Client: What is the target, and where does the binder sit?

Consultant: It is an endonuclease domain-containing protein from Thiothrix, possibly just one domain of it. The site combines strands, loops and neighbouring helices. Nothing here comes from a binding experiment; the structures and outcomes are all computed.

Client: The target's sequence is: MHRDLARNLRKNMTTPEQQLWATLRKRQLDGYRFRRQTPLGRYIADFVCLEARLVIELDGNHHHNQQGYDHERNHWMQQQNFRVLRFWNYEIQRHPETIIQQIRQALHHQS

The starting design, a 77-residue minibinder, is: SRREALKAIYDELKRKDPRFPQSREEFLEYMDAAYEDGDDLLYVLEVIIDILDISPADKERLKRMAREALERVEAAQ

This is the structural model for those sequences.
């Protein structure tokens, strides 16, 4: 792989997304397998653990019609038996341990 | 090869559900990453197929196609 191409691929990820992936990948979080950018129906999930049916979504620093878009997307994923955790990018940057703890709690809370 | 099998699976999946959100290259990159992480590719595909908005018969046909294509790749190694 050309060195410039590898750097361009890395530039296509946000720092908060890279930070969270570094802690989720390779079963590092309690043995659970996470996947990035997973197609679920007509949506693409930022992160998902298929075994626990847990979706993690990262939001930027602003909202657009948040009620409409979030409601439809989350509702559809819930209909497919996924739970959805949503975090602001700044939460990942400022409180990474808290975010990881919340994800652990969601992974272990299965019916 | 695995890549050629995945191309065929994607083409049929997209034909059955044109609203599938990935391009062919995005799907291939996704599946390559799953393979490198040691994921069960058939399991991943079956979950993706099961939640598509297509008929149950089409879901089963896609899953059978995926299984056969991936088994063929494994047998060739």
């Amino acid at each position: 792989m050309h060195r410039d191409l590898a750097r361009n691929l890395r530039k296509n990820m946000t720092t908060p997304e890279q930070q969270l992936w570094a802690t989720l990948r390779k079963r590092q979080l309690d043995g659970y397998r996470f996947r990035r950018q997973t197609p679920l129906g007509r949506y693409i999930a930022d992160f998902v653990c298929l075994e626990a049916r847990l979706v993690i979504e990262l939001d930027g620093n602003h909202h657009h019609n948040q009620q409409g878009y979030d409601h439809e997307r989350n509702h559809w994923m819930q209909q497919q038996n996924f739970r959805v955790l949503r975090f602001w990018n700044y939460e990942i940057q400022r409180h990474p341990e808290t975010i990881i703890q919340q994800i652990r709690q969601a992974l272990h809370h299965q019916s | 090869s695995r890549r050629e099998a995945l191309k065929a699976i994607y083409d049929e999946l997209k034909r059955k559900d044109p609203r599938f959100p990935q391009s062919r290259e995005e799907f291939l990159e996704y599946m390559d990453a799953a393979y490198e992480d040691g994921d069960d590719l058939l399991y991943v595909l079956e979950v993706i197929i099961d939640i598509l908005d297509i008929s149950p018969a089409d879901k089963e046909r896609l899953k059978r196609m995926a299984r056969e294509a991936l088994e063929r790749v494994e047998a060739a190694q």

Would Tyr43→Phe in the binder make a stronger or a weaker candidate?

Consultant: Stronger, the model suggests, and it becomes the best design so far. Both rings, on the binder's third helix, rest against target Leu50. Shedding the hydroxyl may suit that hydrophobic neighbour.

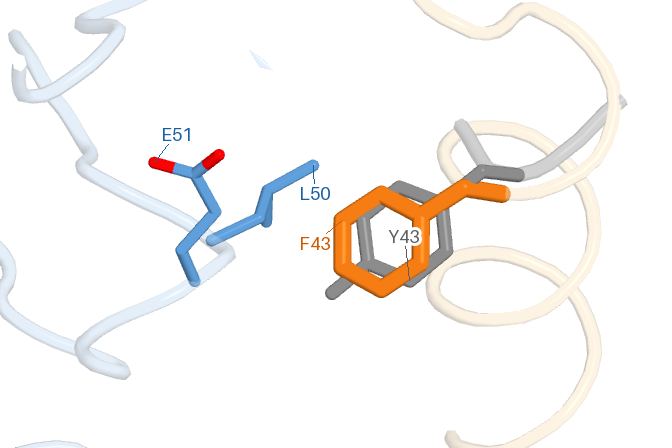
Tyr43→Phe beside target Leu50 and Glu51, with the old side chain gray, the new one orange and target residues blue. Dashes in these pictures mark polar contacts in a single prediction; a bond that most other predictions lack is treated as absent in the text.

Client: I'm worried Phe43→Met might wreck binding. Should I be?

Consultant: Yes, binding is predicted to worsen, so Phe43 stays. Methionine makes no lasting target contact, and binder Val44 also loses target Leu50. A flexible chain may be a poor replacement for a flat ring.

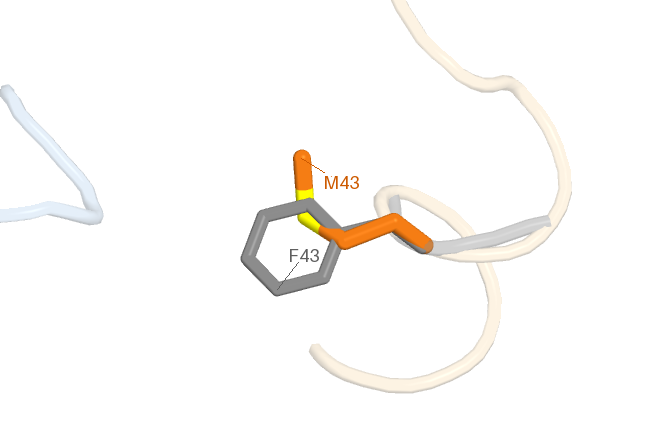
Phe43→Met, with the old binder overlaid on the new pose and no target residue near enough to draw.

Client: Would Phe20→Tyr be preferred over the best design so far?

Consultant: No, it is predicted to bind far worse. Either ring at this loop position touches target Pro39, but binder Pro21 now loses that contact. The added hydroxyl may disturb the loop's seating.

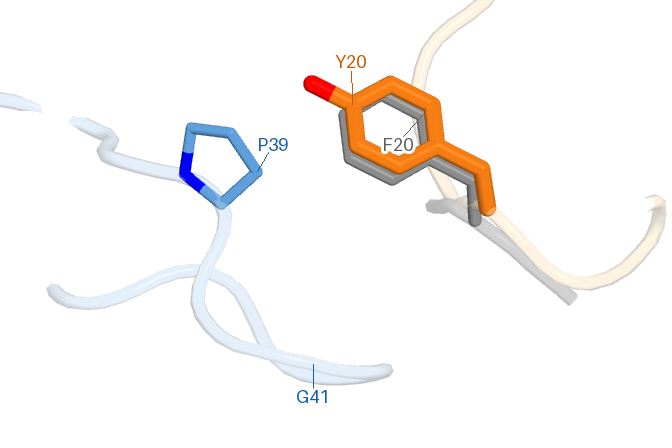
Phe20→Tyr beside target Pro39 and Gly41.

Client: Does Pro21→Phe increase binding, decrease it or leave it unchanged?

Consultant: Predicted binding decreases sharply. The proline nestles against target Pro39, Arg42 and Ile44, whereas the variant cannot be placed reliably. Proline's compact, rigid ring may shape this loop.

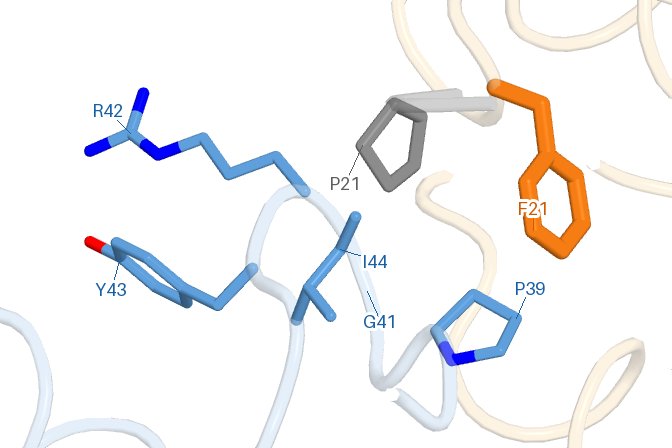
Pro21→Phe overlaid on the earlier pose, with target Pro39, Arg42 and Ile44.

Client: Does Phe20→Arg hurt binding?

Consultant: Yes, badly, in the prediction. Phenylalanine lies against target Pro39; with arginine, no dependable complex emerges. Together with the tyrosine result, this suggests the position prefers a wholly nonpolar side chain.

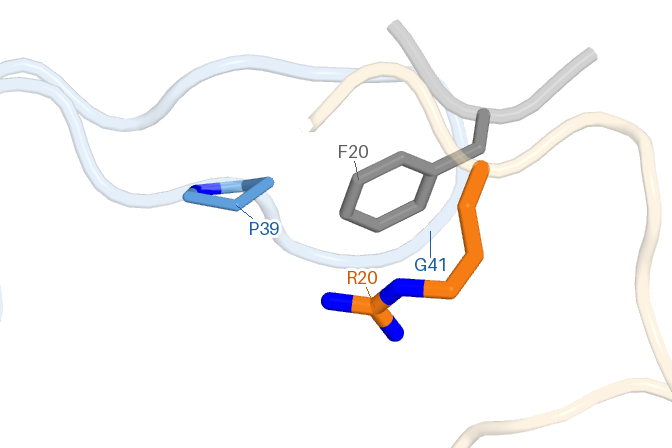
Phe20→Arg near target Pro39 and Gly41.

Client: Is the Pro21→Leu design a stronger or a weaker candidate?

Consultant: Much weaker, by prediction. Proline's fit against target Pro39, Arg42 and Ile44 gives way to an uncertain placement. Hydrophobicity alone apparently cannot replace its shape.

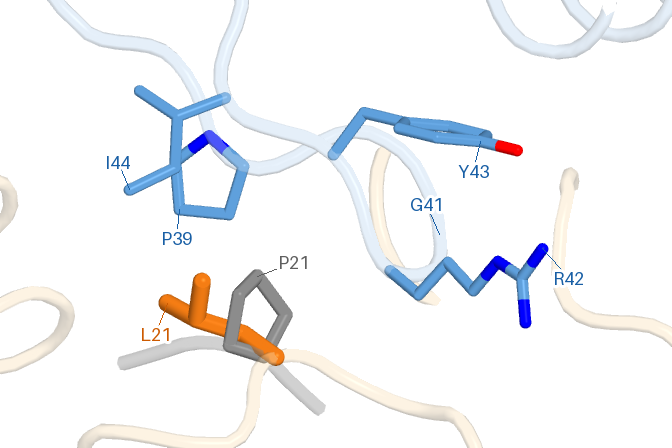
Pro21→Leu near target Pro39, Arg42 and Ile44.

Client: Should I worry about Arg19→Tyr?

Consultant: No, predicted binding is about the same, and Arg19 stays. This loop arginine sits near target Arg42, a like charge, which tyrosine only grazes. Binder Ile51 also gains a contact with target Gln80, but neither change brings a clear benefit.

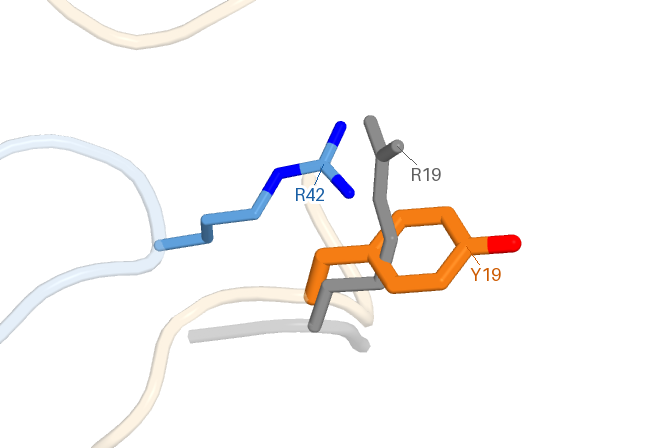
Arg19→Tyr beside target Arg42.

Client: Would Tyr30→Asp beat the best design so far?

Consultant: No, it is expected to bind far worse, and its position on the target becomes doubtful. From the second helix, tyrosine covers target Arg35, Gln37, Thr38 and Pro39 and hydrogen-bonds to Thr38. Aspartate is probably too short and too polar to do that.

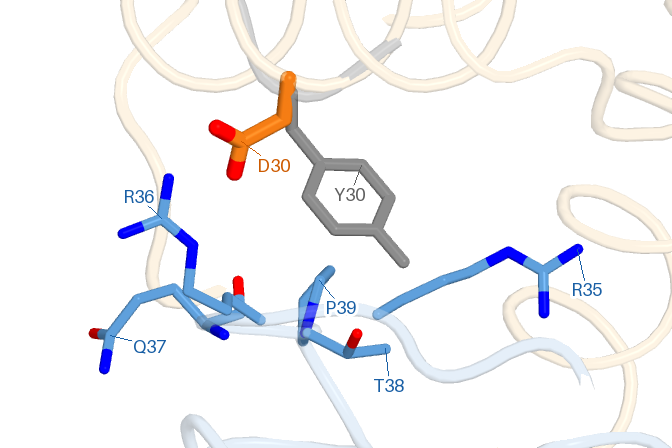
Tyr30→Asp overlaid on the earlier pose, with target Arg35 through Pro39.

Client: How would you classify the effect of Gln22→Tyr on binding?

Consultant: As a large predicted decrease. The loop glutamine leans on target Pro39, while the tyrosine design finds no convincing pose. A bulky ring may not fit there.

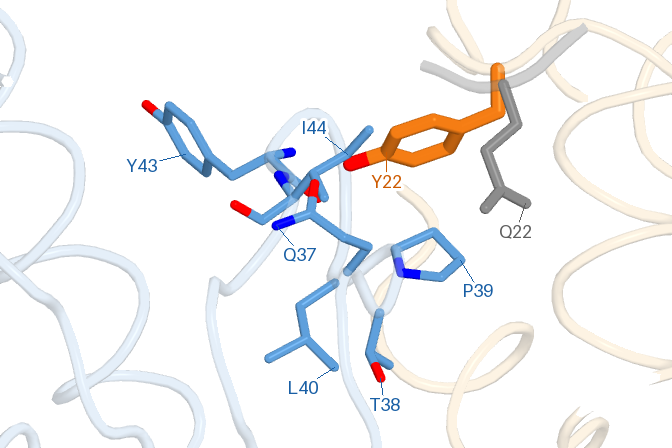
Gln22→Tyr overlaid on the earlier pose, with target Gln37, Thr38, Pro39 and Leu40.

Client: Does Pro21→Trp harm binding?

Consultant: Yes, severely, the model says. Where proline meets target Pro39, Arg42 and Ile44, tryptophan yields no trustworthy arrangement. It plausibly adds too much bulk while removing the backbone restraint.

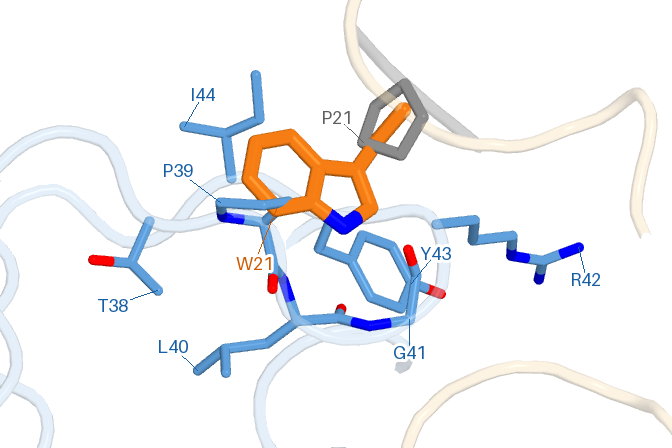
Pro21→Trp overlaid on the earlier pose, with target Thr38 through Ile44.

Client: Would Pro21→Ile make a stronger or a weaker binder?

Consultant: A far weaker one, as modelled. Isoleucine keeps proline's three partners and adds a backbone hydrogen bond to target Gly41. Binder Arg19 gains packing against target Arg42, while binder Tyr30 loses target Arg35. These contacts hardly explain so large a drop; altered loop geometry might.

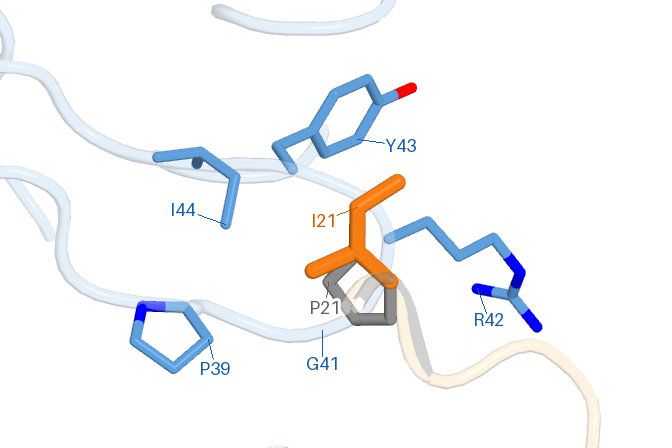
Pro21→Ile, with the old binder overlaid on the new pose, near target Pro39, Gly41, Arg42 and Ile44.

Client: Is Ile48→Val cause for concern?

Consultant: Yes, binding is expected to weaken. Valine, on the third helix, still reaches target Pro39, but binder Tyr30 loses target Arg35 and binder Val44 loses target Leu50. Isoleucine's extra carbon may support the surrounding fit.

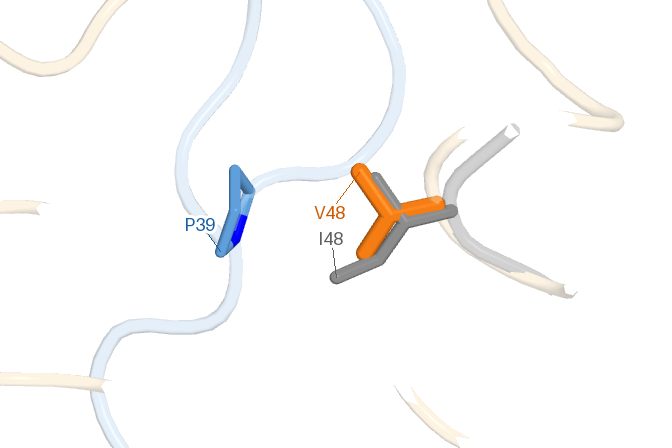
Ile48→Val beside target Pro39.

Client: Would you prefer Phe43→Leu for engaging the target?

Consultant: No, the best design so far is predicted to bind better. Leucine lacks the ring's steady contact with target Leu50, and binder Val44 loses it too. As with methionine, a nonaromatic chain seems insufficient.

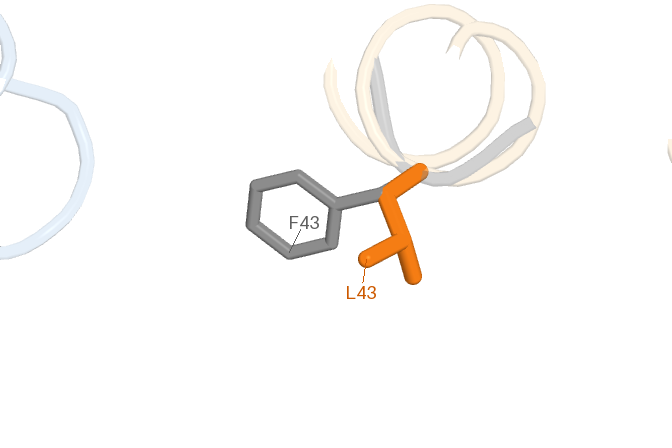
Phe43→Leu, with the old binder overlaid on the new pose and no target residue within drawing range.

Client: With Ile51→Val, is binding increased, decreased or unchanged?

Consultant: Increased, in the prediction, making this the best design so far, with Phe43 retained. Valine keeps isoleucine's contacts from the third helix to target Leu40 and Trp76 and adds Gln80. Binder Ala34 also meets target Arg35. The smaller side chain may let the surfaces settle closer.

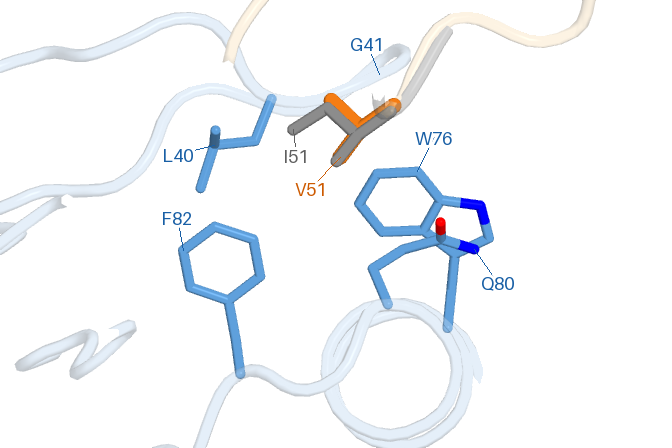
Ile51→Val, with the old binder overlaid on the new pose, near target Leu40, Trp76 and Gln80.

Client: Does Glu36→Met hurt binding?

Consultant: No, predicted binding is essentially unchanged, and Glu36 stays. Neither side chain holds onto the target from this spot on the second helix. Target Arg35 loses its contact with binder Ala34 and its salt bridge to binder Asp37, at no evident cost.

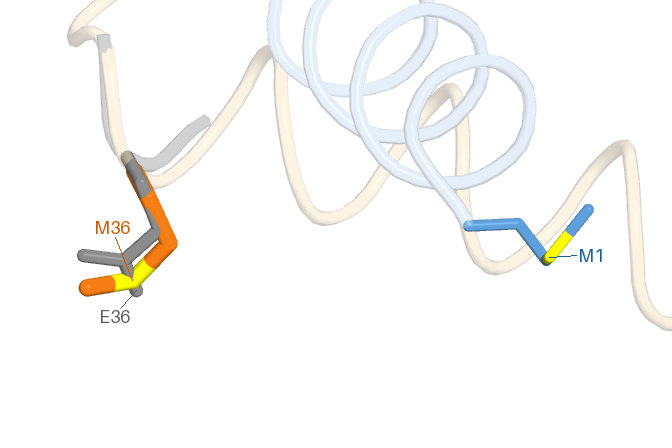
Glu36→Met near target Met1.

Client: Is the Glu29→Leu design stronger or weaker?

Consultant: Neither; it is modelled as equivalent and is not carried forward. Glutamate, also on the second helix, has no persistent partner, whereas leucine reaches target Leu5. That hydrophobic contact may be too peripheral to matter.

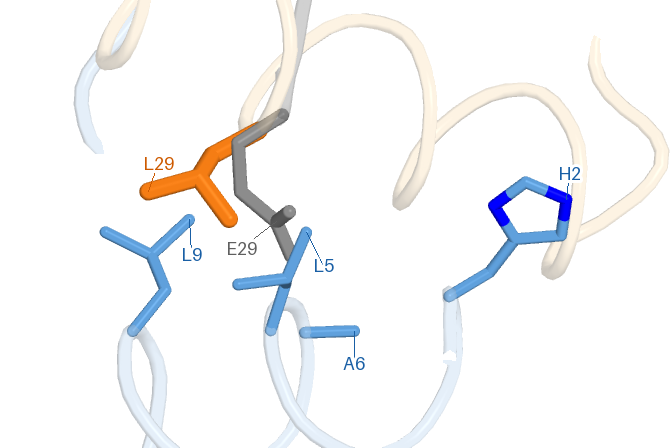
Glu29→Leu near target His2, Leu5, Ala6 and Leu9.

Client: I'm worried about Pro21→Lys. Should I be?

Consultant: Yes, predicted binding worsens. Lysine keeps target Arg42 and Ile44 and forms a backbone hydrogen bond with Gly41, but gives up Pro39. Proline cannot donate such a bond, yet its shape seems to count for more.

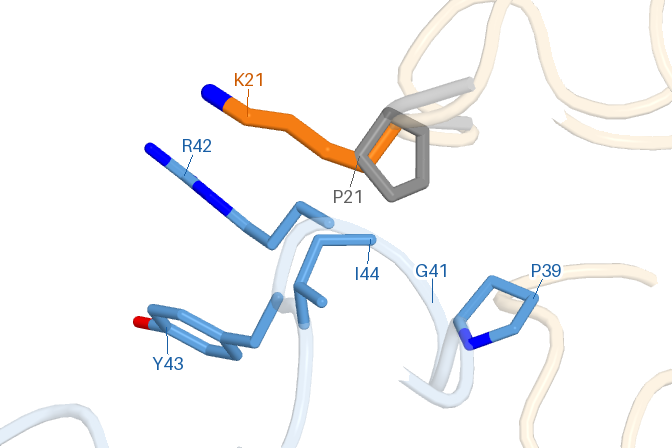
Pro21→Lys near target Pro39, Gly41, Arg42 and Ile44.

Client: With Val51 in place, would Phe43→Leu be preferred?

Consultant: No, the phenylalanine design is again expected to bind better. Its ring now touches target Leu50 and Glu51, and leucine holds neither, probably for lack of reach and breadth.

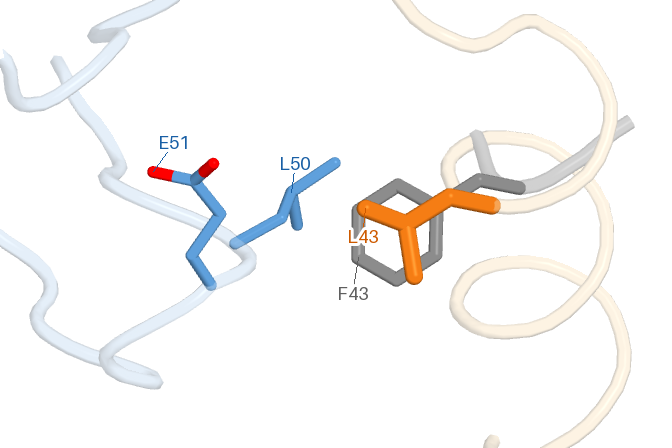
Phe43→Leu near target Leu50 and Glu51.

Client: How does Arg19→Ser affect binding?

Consultant: It is about unchanged in the prediction, so Arg19 remains. Serine removes the like charge beside target Arg42 and scarcely brushes that residue. As with tyrosine, this suggests the repulsion costs little.

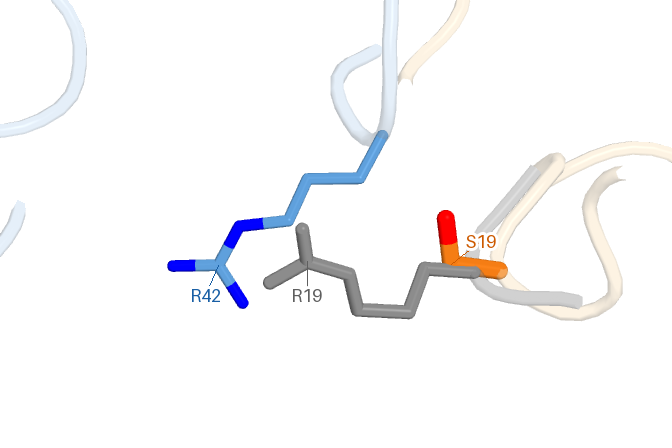
Arg19→Ser beside target Arg42.

Client: Which design is best overall?

Consultant: The one carrying Tyr43→Phe and Ile51→Val. It is predicted to bind far better than the starting design, with a confidently modelled interface.

Its sequence is: SRREALKAIYDELKRKDPRFPQSREEFLEYMDAAYEDGDDLLFVLEVIIDVLDISPADKERLKRMAREALERVEAAQ

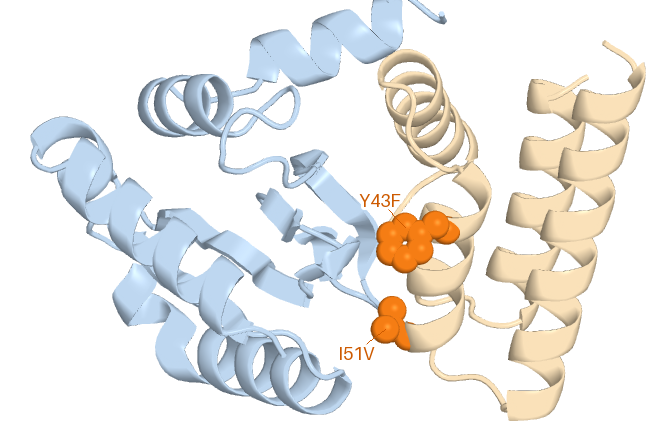
The final complex, with the target pale blue, the binder pale orange and the side chains that differ from the start as orange spheres.

Client: What does this target want from a binder?

Consultant: The predictions favor a close fit around target Pro39, supplied by binder Phe20, Pro21, Gln22, Tyr30 and Ile48. That means a nonpolar ring at 20, rigid proline at 21, glutamine rather than a bulky ring at 22, a hydrogen-bonding aromatic at 30 and isoleucine's full length at 48.

Along the third helix, they favor phenylalanine at 43, joining binder Val44 and Val47 against target Leu50, and the smaller valine at 51 against target Leu40, Trp76 and Gln80. Binder Asp37 and Asp39 offer negative charge to target Arg33 and Arg35, though no substitution tests them directly.

Binder positions 19, 29 and 36 tolerate the changes tried, without gain. The predictions argue against replacing Pro21, adding polarity at 20, putting a short acid at 30, shortening 48 or giving up the ring at 43.